User: The target is a transcription regulator from Lactobacillaceae.

Target sequence: MQIDHVSGQPYYAQLVEGVKQDVEHGILQVDDQLPSVREMARQHLLNPNTVSKAYKQLEAQQVIRTVPGKGTYVNAFNPTSVRTELQKRLQQIVSQAQQAGISFNEMRGWLDQMEGTTL

Starting nanobody: EVQLVESGGGVVQPGGSLRLSCAASGFTISNFDMSWYRQAAGIERELIASIFVDGSTAYVDSVKGRFTISRDNSENTMYLQMNSLRAEDTGLYYCAALEQYDDNYSHDVYQYWGQGTLVTVSS

Co-folded model of the target and the binder:
Amino acid sequence: MQIDHVSGQPYYAQLVEGVKQDVEHGILQVDDQLPSVREMARQHLLNPNTVSKAYKQLEAQQVIRTVPGKGTYVNAFNPTSVRTELQKRLQQIVSQAQQAGISFNEMRGWLDQMEGTTL
Amino acid sequence: EVQLVESGGGVVQPGGSLRLSCAASGFTISNFDMSWYRQAAGIERELIASIFVDGSTAYVDSVKGRFTISRDNSENTMYLQMNSLRAEDTGLYYCAALEQYDDNYSHDVYQYWGQGTLVTVSS
Repeated sequence: MQIDHVSGQPYYAQLVEGVKQDVEHGILQVDDQLPSVREMARQHLLNPNTVSKAYKQLEAQQVIRTVPGKGTYVNAFNPTSVRTELQKRLQQIVSQAQQAGISFNEMRGWLDQMEGTTL
Repeated sequence: EVQLVESGGGVVQPGGSLRLSCAASGFTISNFDMSWYRQAAGIERELIASIFVDGSTAYVDSVKGRFTISRDNSENTMYLQMNSLRAEDTGLYYCAALEQYDDNYSHDVYQYWGQGTLVTVSS
């Protein structure tokens, strides 16, 4: 995982997303140990408070867990749980779009454009 | 009582040099990861250099090669030698000590901070 110090994106958000991506792509596996806050801050040249905030958010999202006296570990990645959460977020977007008068056909077009197909 | 007191800030022309000091009391600096932070007007405080317990150092790219962090354990003092100063180096410089809760019980972080010393780089 890399932190972009020049992009203007908040470092804490980059760290949260980077850990999630590494878990999703299998770079971090269930029960892998993460560096301590201090070690992670050292590795990425970050304020330790920024890393602390990121770890607390990852823990609240159940991506990681803290085992007292042992450290911080990756939780089991559950593709079904991720699918359900994404479906709920998509449902909220669809509801808002319909309230704005946007049709399902238009929303399907958005997905086609994201896929990069011009059919 | 833990205290960090920065000194050595001032006004300097571009290309000039300054040496900042961070005198510590109430703890032994060699037992802590020590850092310098910089805060420009309207910007969040940013980490610029660290010296770790093992004596290794790290710098952000914007200061690498121009700034040197060091410590003198006999004086319980950390230093920042700043060379080739630029206008963008203007800001309030803080030293910080990371209190290490060593047992992996929590992600809480406690840092001790100085009051800051002002560095102004201007023609």

Advisor: All structures and outcomes here are model predictions, so experiments might show something different.

User: The first trial puts isoleucine in place of the binder's His107, in CDR3. The histidine contacts target Val37 and Tyr55 and hydrogen-bonds to Thr66, with a backbone hydrogen bond to Ser52. What happens?

Advisor: The variant ranks better and becomes the working design. Isoleucine keeps the contacts with target Val37, Tyr55 and Ser52, gives up Thr66 and Thr72, and adds Lys56. This patch seems to reward nonpolar packing more than the histidine's hydrogen bond.

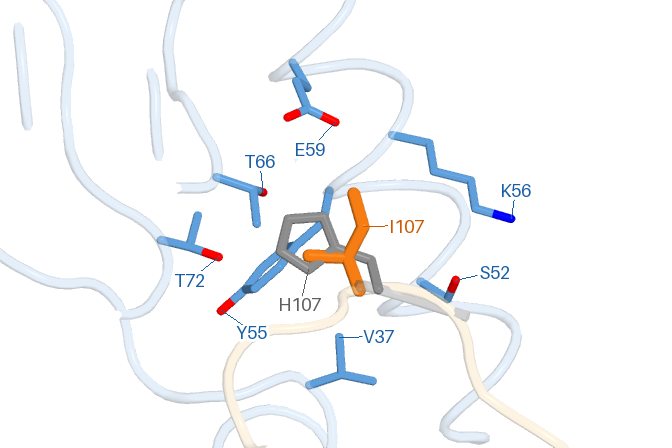
Isoleucine (orange) in place of His107 (gray), with target residues including Val37, Tyr55 and Lys56 in blue. Each close-up shows one of several predicted models, with close polar atoms joined by dashes; only those that persist from model to model count as bonds in the text.

User: What about asparagine in place of Asp54, tryptophan in place of Tyr105 and glutamine in place of Asp108? The aspartates form salt bridges with target Arg42 and Lys56, respectively, and the tyrosine lies against the target's Gly69 to Gly71.

Advisor: This ranks far worse, and the binder cannot be placed reliably. Removing both negative charges may be responsible, but their effect cannot be separated from that of the larger ring.

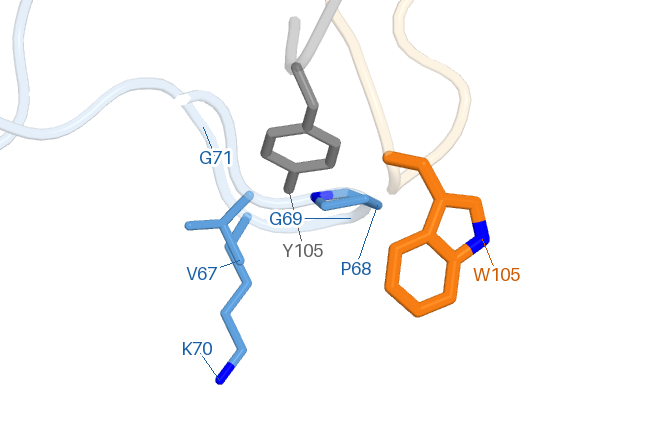
Tryptophan in place of Tyr105, overlaid on the earlier pose beside target Val67 to Gly71.

User: And asparagine in place of CDR3's Leu98, which rests against target Arg38 and Pro48?

Advisor: Predicted binding is reduced. Asparagine touches only Pro48, and its polar amide is probably a poorer partner for the proline ring and the arginine's carbon chain.

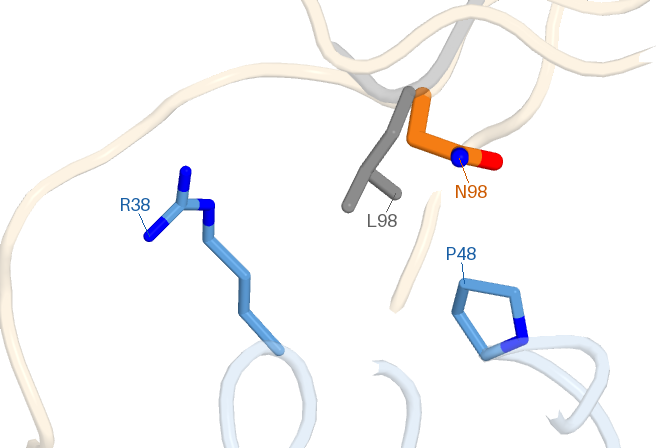
Asparagine in place of Leu98, with target Arg38 and Pro48.

User: In CDR1, Asp33 forms a salt bridge with target Arg38. How does glutamate in its place fare?

Advisor: It is predicted to be strongly deleterious, leaving no trustworthy binding geometry. The charge is the same, so the extra methylene may misplace the carboxylate or crowd its neighbours.

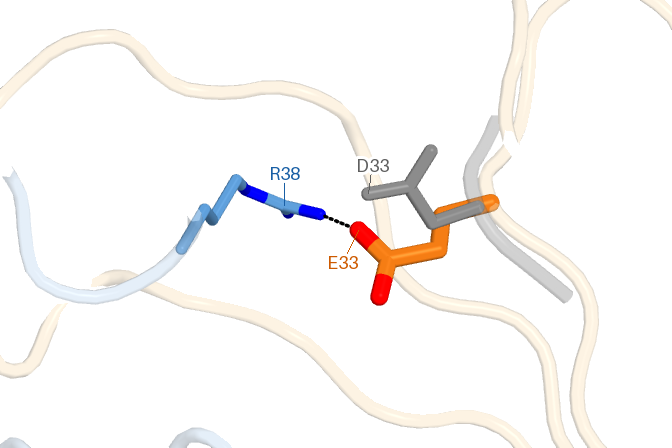
Glutamate in place of Asp33, with target Arg38.

User: What about glutamate in place of Phe52, a CDR2 residue lying against target Arg42?

Advisor: The modelled interface deteriorates sharply. Glutamate forms salt bridges with target Arg38 and Arg42, but the binder's Asp54 and Ser56 lose their bonds to Arg42. The ring probably holds that arginine where these partners can reach it, whereas another acid competes for it.

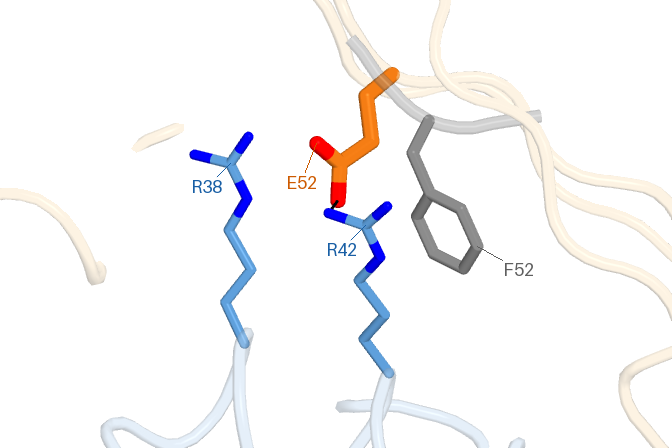
Glutamate in place of Phe52, with target Arg38 and Arg42.

User: Consider proline in place of Asn104, leucine in place of Ile107 and threonine in place of Tyr110, all in CDR3. Asn104 grazes target Ser36, Ile107 meets target Val37, Tyr55 and Lys56, and Tyr110 makes no lasting contact.

Advisor: Predicted binding is improved, and all three mutations enter the working design. Leucine trades target Val37 for Thr66, while proline still only grazes Ser36 and threonine stays off the target. A better leucine fit or a stiffer loop could contribute, but no mutation can be credited alone.

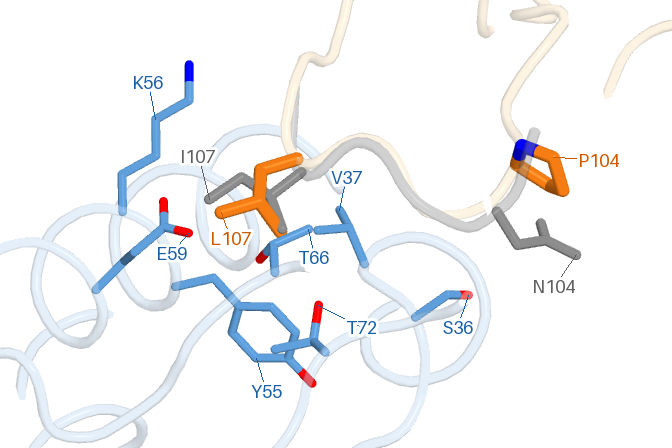
Leucine in place of Ile107 and proline in place of Asn104, with target Ser36, Tyr55, Lys56 and Thr66.

User: On this working design, what does glutamate in place of Phe52 do? The ring still leans on target Arg42.

Advisor: The variant is predicted to bind more weakly. Glutamate pairs with Arg42, and binder Asp54 and Ser56 again let go. The new salt bridge apparently fails to repay what it displaces.

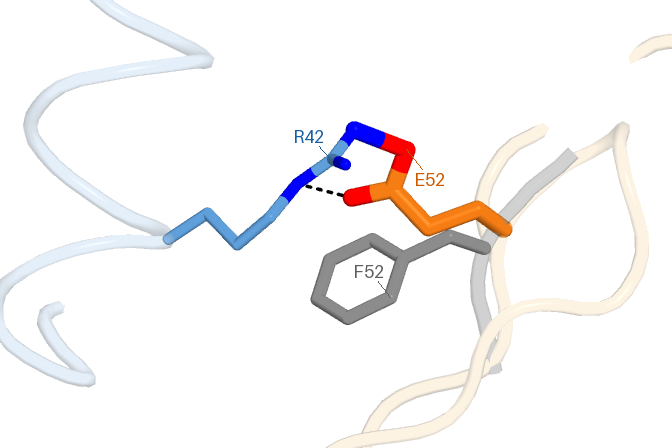
Glutamate in place of Phe52, with target Arg42.

User: Suppose glutamate in place of Phe52 comes with valine in place of Gln100 and isoleucine in place of Leu107. Gln100 hydrogen-bonds to target Arg38, and Leu107 contacts target Tyr55, Lys56 and Thr66.

Advisor: The combination ranks worse. Glutamate bridges both target arginines, again at the expense of binder Asp54 and Ser56. Valine offers Arg38 only packing, and isoleucine returns to target Val37. The disturbance around Arg42 is a plausible cause, given the earlier trials.

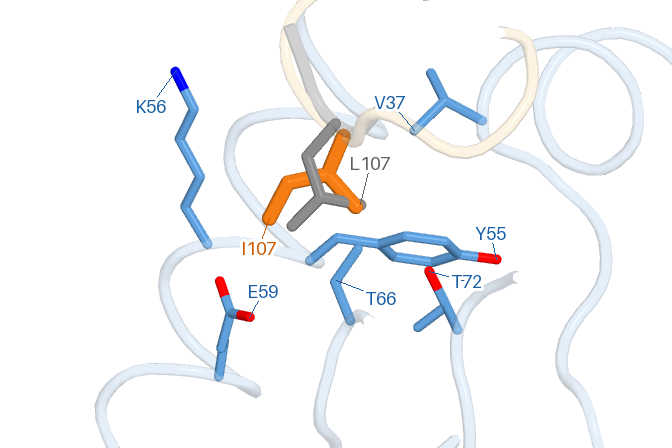
Isoleucine in place of Leu107, with target Val37, Tyr55, Lys56 and Thr66.

User: How about threonine in place of CDR2's Ser56, which hydrogen-bonds to target Arg42?

Advisor: It is predicted to be roughly neutral, and serine stays. Threonine only brushes Arg42, suggesting that this hydrogen bond matters little by itself.

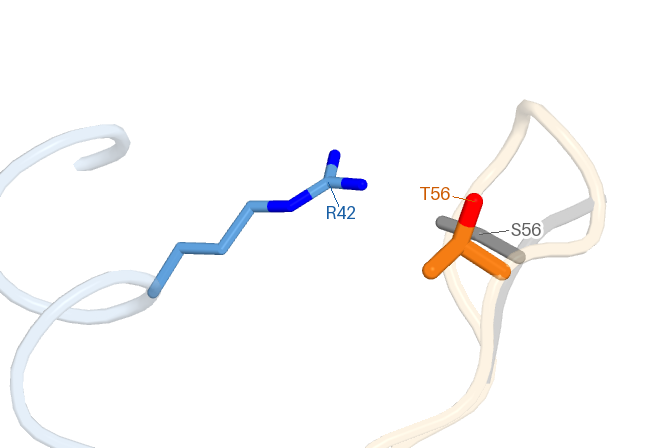
Threonine in place of Ser56, with target Arg42.

User: And serine in place of Leu107, which sits against target Tyr55, Lys56 and Thr66?

Advisor: Predicted binding is greatly reduced. Only the backbone hydrogen bond to target Ser52 survives. Serine is probably too small and polar to cover this patch.

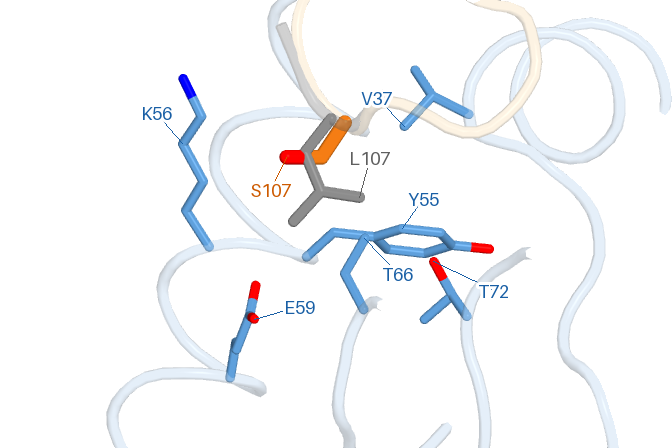
Serine in place of Leu107, with target Tyr55, Lys56 and Thr66.

User: What does proline in place of Tyr101 do? This CDR3 tyrosine just skims target Arg38.

Advisor: The variant is predicted to bind more tightly and becomes the working design. Proline has no persistent target contact, and binder Leu98 and Glu99 lose their contacts with Arg38, so the contacts don't explain the gain. Proline may restrict the loop to a favourable shape.

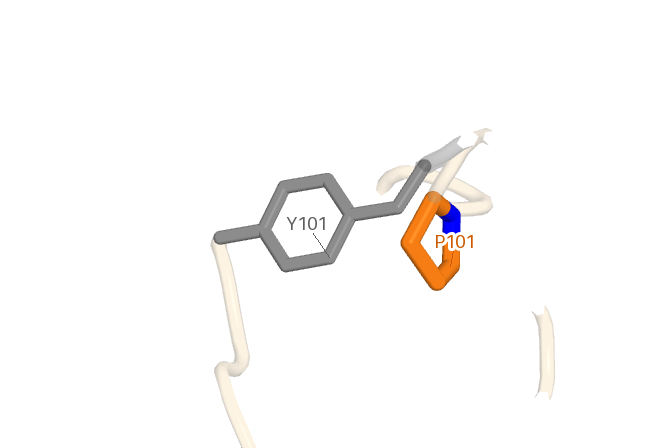
Proline in place of Tyr101, with no target residue near enough to draw.

User: Take glutamate in place of Phe52, methionine in place of Asp103 and asparagine in place of Val109. Phe52 touches target Arg42, Asp103 hydrogen-bonds to the backbone of target Gly69, and Val109 covers target Pro48, Asn49 and Ser52.

Advisor: Together they rank far worse, with no dependable pose. Glutamate is already unfavourable alone, and changing two CDR3 contact residues may compound the damage.

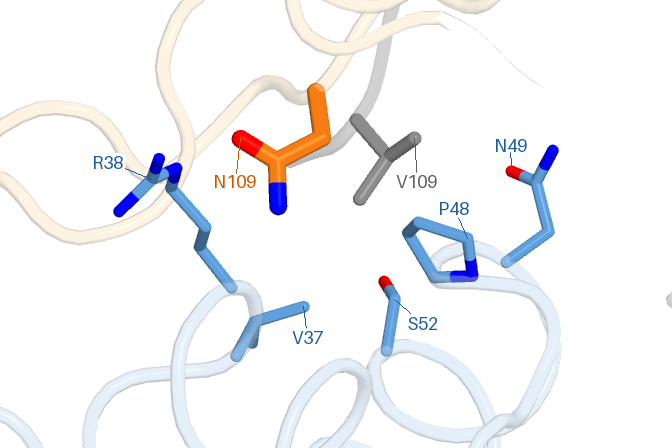
Asparagine in place of Val109, overlaid on the earlier pose near target Pro48, Asn49 and Ser52.

User: What about arginine in place of Leu107, against target Tyr55, Lys56 and Thr66?

Advisor: The modelled interface deteriorates. Arginine gains a salt bridge with target Glu59 but leaves Tyr55 and Thr66 and brings its positive charge close to Lys56. Repulsion and lost packing likely outweigh the bridge.

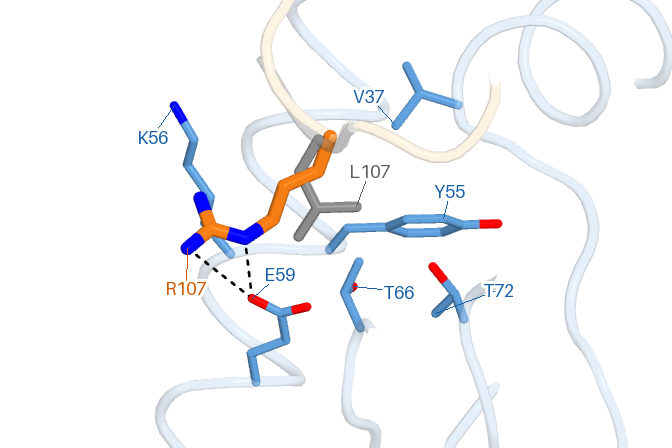
Arginine in place of Leu107, with target Tyr55, Lys56 and Glu59.

User: How do threonine in place of Ala58, tryptophan in place of Leu107 and threonine in place of Val109 fare? Ala58, in CDR2, hardly reaches target Leu45, while Leu107 occupies the target's Tyr55 patch and Val109 its Pro48 patch.

Advisor: They are predicted to be deleterious together. Thr58 meets target Leu45, Thr109 hydrogen-bonds to target Asn49, and tryptophan spreads as far as target Ile64 and Thr72. However, binder Asp33 and Gln100 lose their bonds to target Arg38, and binder Asp108 loses its bridge to Lys56. The wider footprint may not compensate, though no single mutation can be blamed.

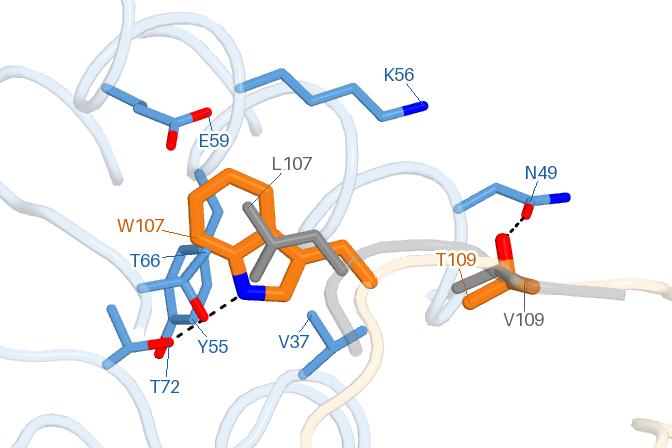
Tryptophan in place of Leu107 and threonine in place of Val109, with target Asn49, Tyr55, Lys56 and Thr72.

User: And histidine in place of Asp103, which bonds to the backbone of target Gly69?

Advisor: It ranks worse. Histidine makes no stable contact, and binder Tyr105 also slips off Gly69. Aspartate probably secures this target loop by accepting a backbone hydrogen bond.

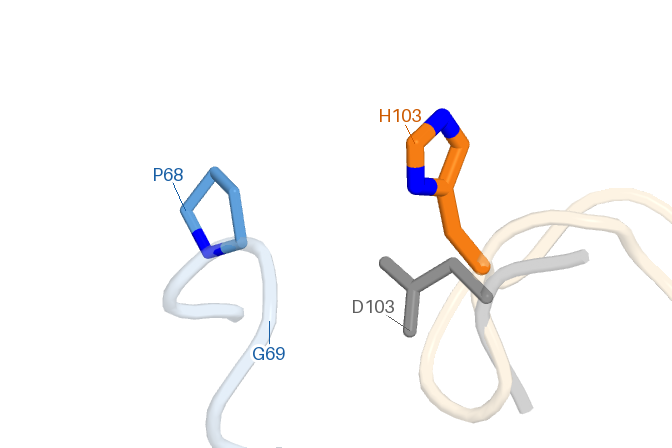
Histidine in place of Asp103, with target Pro68 and Gly69.

User: What about alanine in place of Asp33, threonine in place of Phe52 and isoleucine in place of Val109? The originals engage target Arg38, Arg42 and the Pro48 patch, respectively.

Advisor: Predicted binding is sharply reduced. The binder shifts, none of the new residues holds a contact, and binder Asp54, Ser56 and Gln100 lose their arginine bonds. Removing partners of both target arginines at once plausibly unseats it.

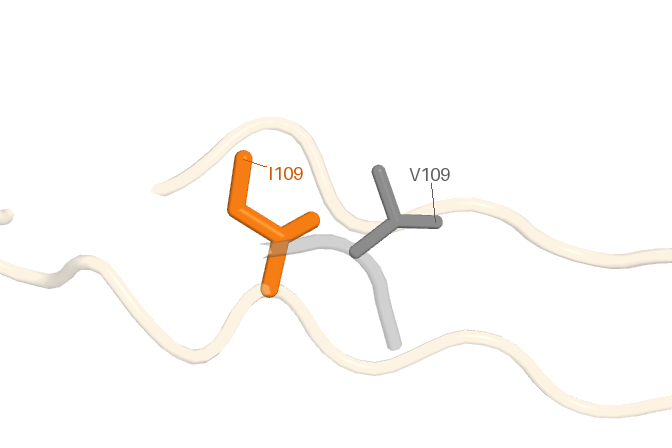
Isoleucine in place of Val109, with the old binder overlaid on the new pose and no target residue near enough to draw.

User: Which design ranks best overall?

Advisor: The working design, with proline in place of both Tyr101 and Asn104, leucine in place of His107 and threonine in place of Tyr110. It ranks far better than the start, and its interface is predicted with confidence.

Its sequence: EVQLVESGGGVVQPGGSLRLSCAASGFTISNFDMSWYRQAAGIERELIASIFVDGSTAYVDSVKGRFTISRDNSENTMYLQMNSLRAEDTGLYYCAALEQPDDPYSLDVTQYWGQGTLVTVSS

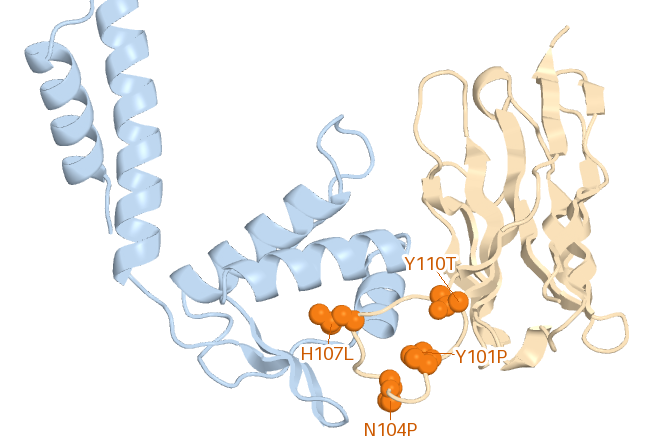
The final complex, with the target pale blue, the binder pale orange and side chains that differ from the start as orange spheres.

User: What does this target want from a binder?

Advisor: The predictions favour precisely placed partners for the target's positive charges: binder Asp33 and Gln100 at Arg38, Asp54 and the Phe52 ring at Arg42, and Asp108 at Lys56. They also favour nonpolar packing, with a medium aliphatic side chain at binder position 107 against target Tyr55, and Leu98 and Val109 against target Pro48. Binder Asp103 and Tyr105 hold the target's Gly69 loop, and proline at 101 helps without a steady contact.

They argue against lengthening Asp33, putting glutamate at 52, asparagine at 98 or histidine at 103, and making 107 small and polar or positively charged. In these models, a new salt bridge is a poor trade when it displaces existing packing and bonds.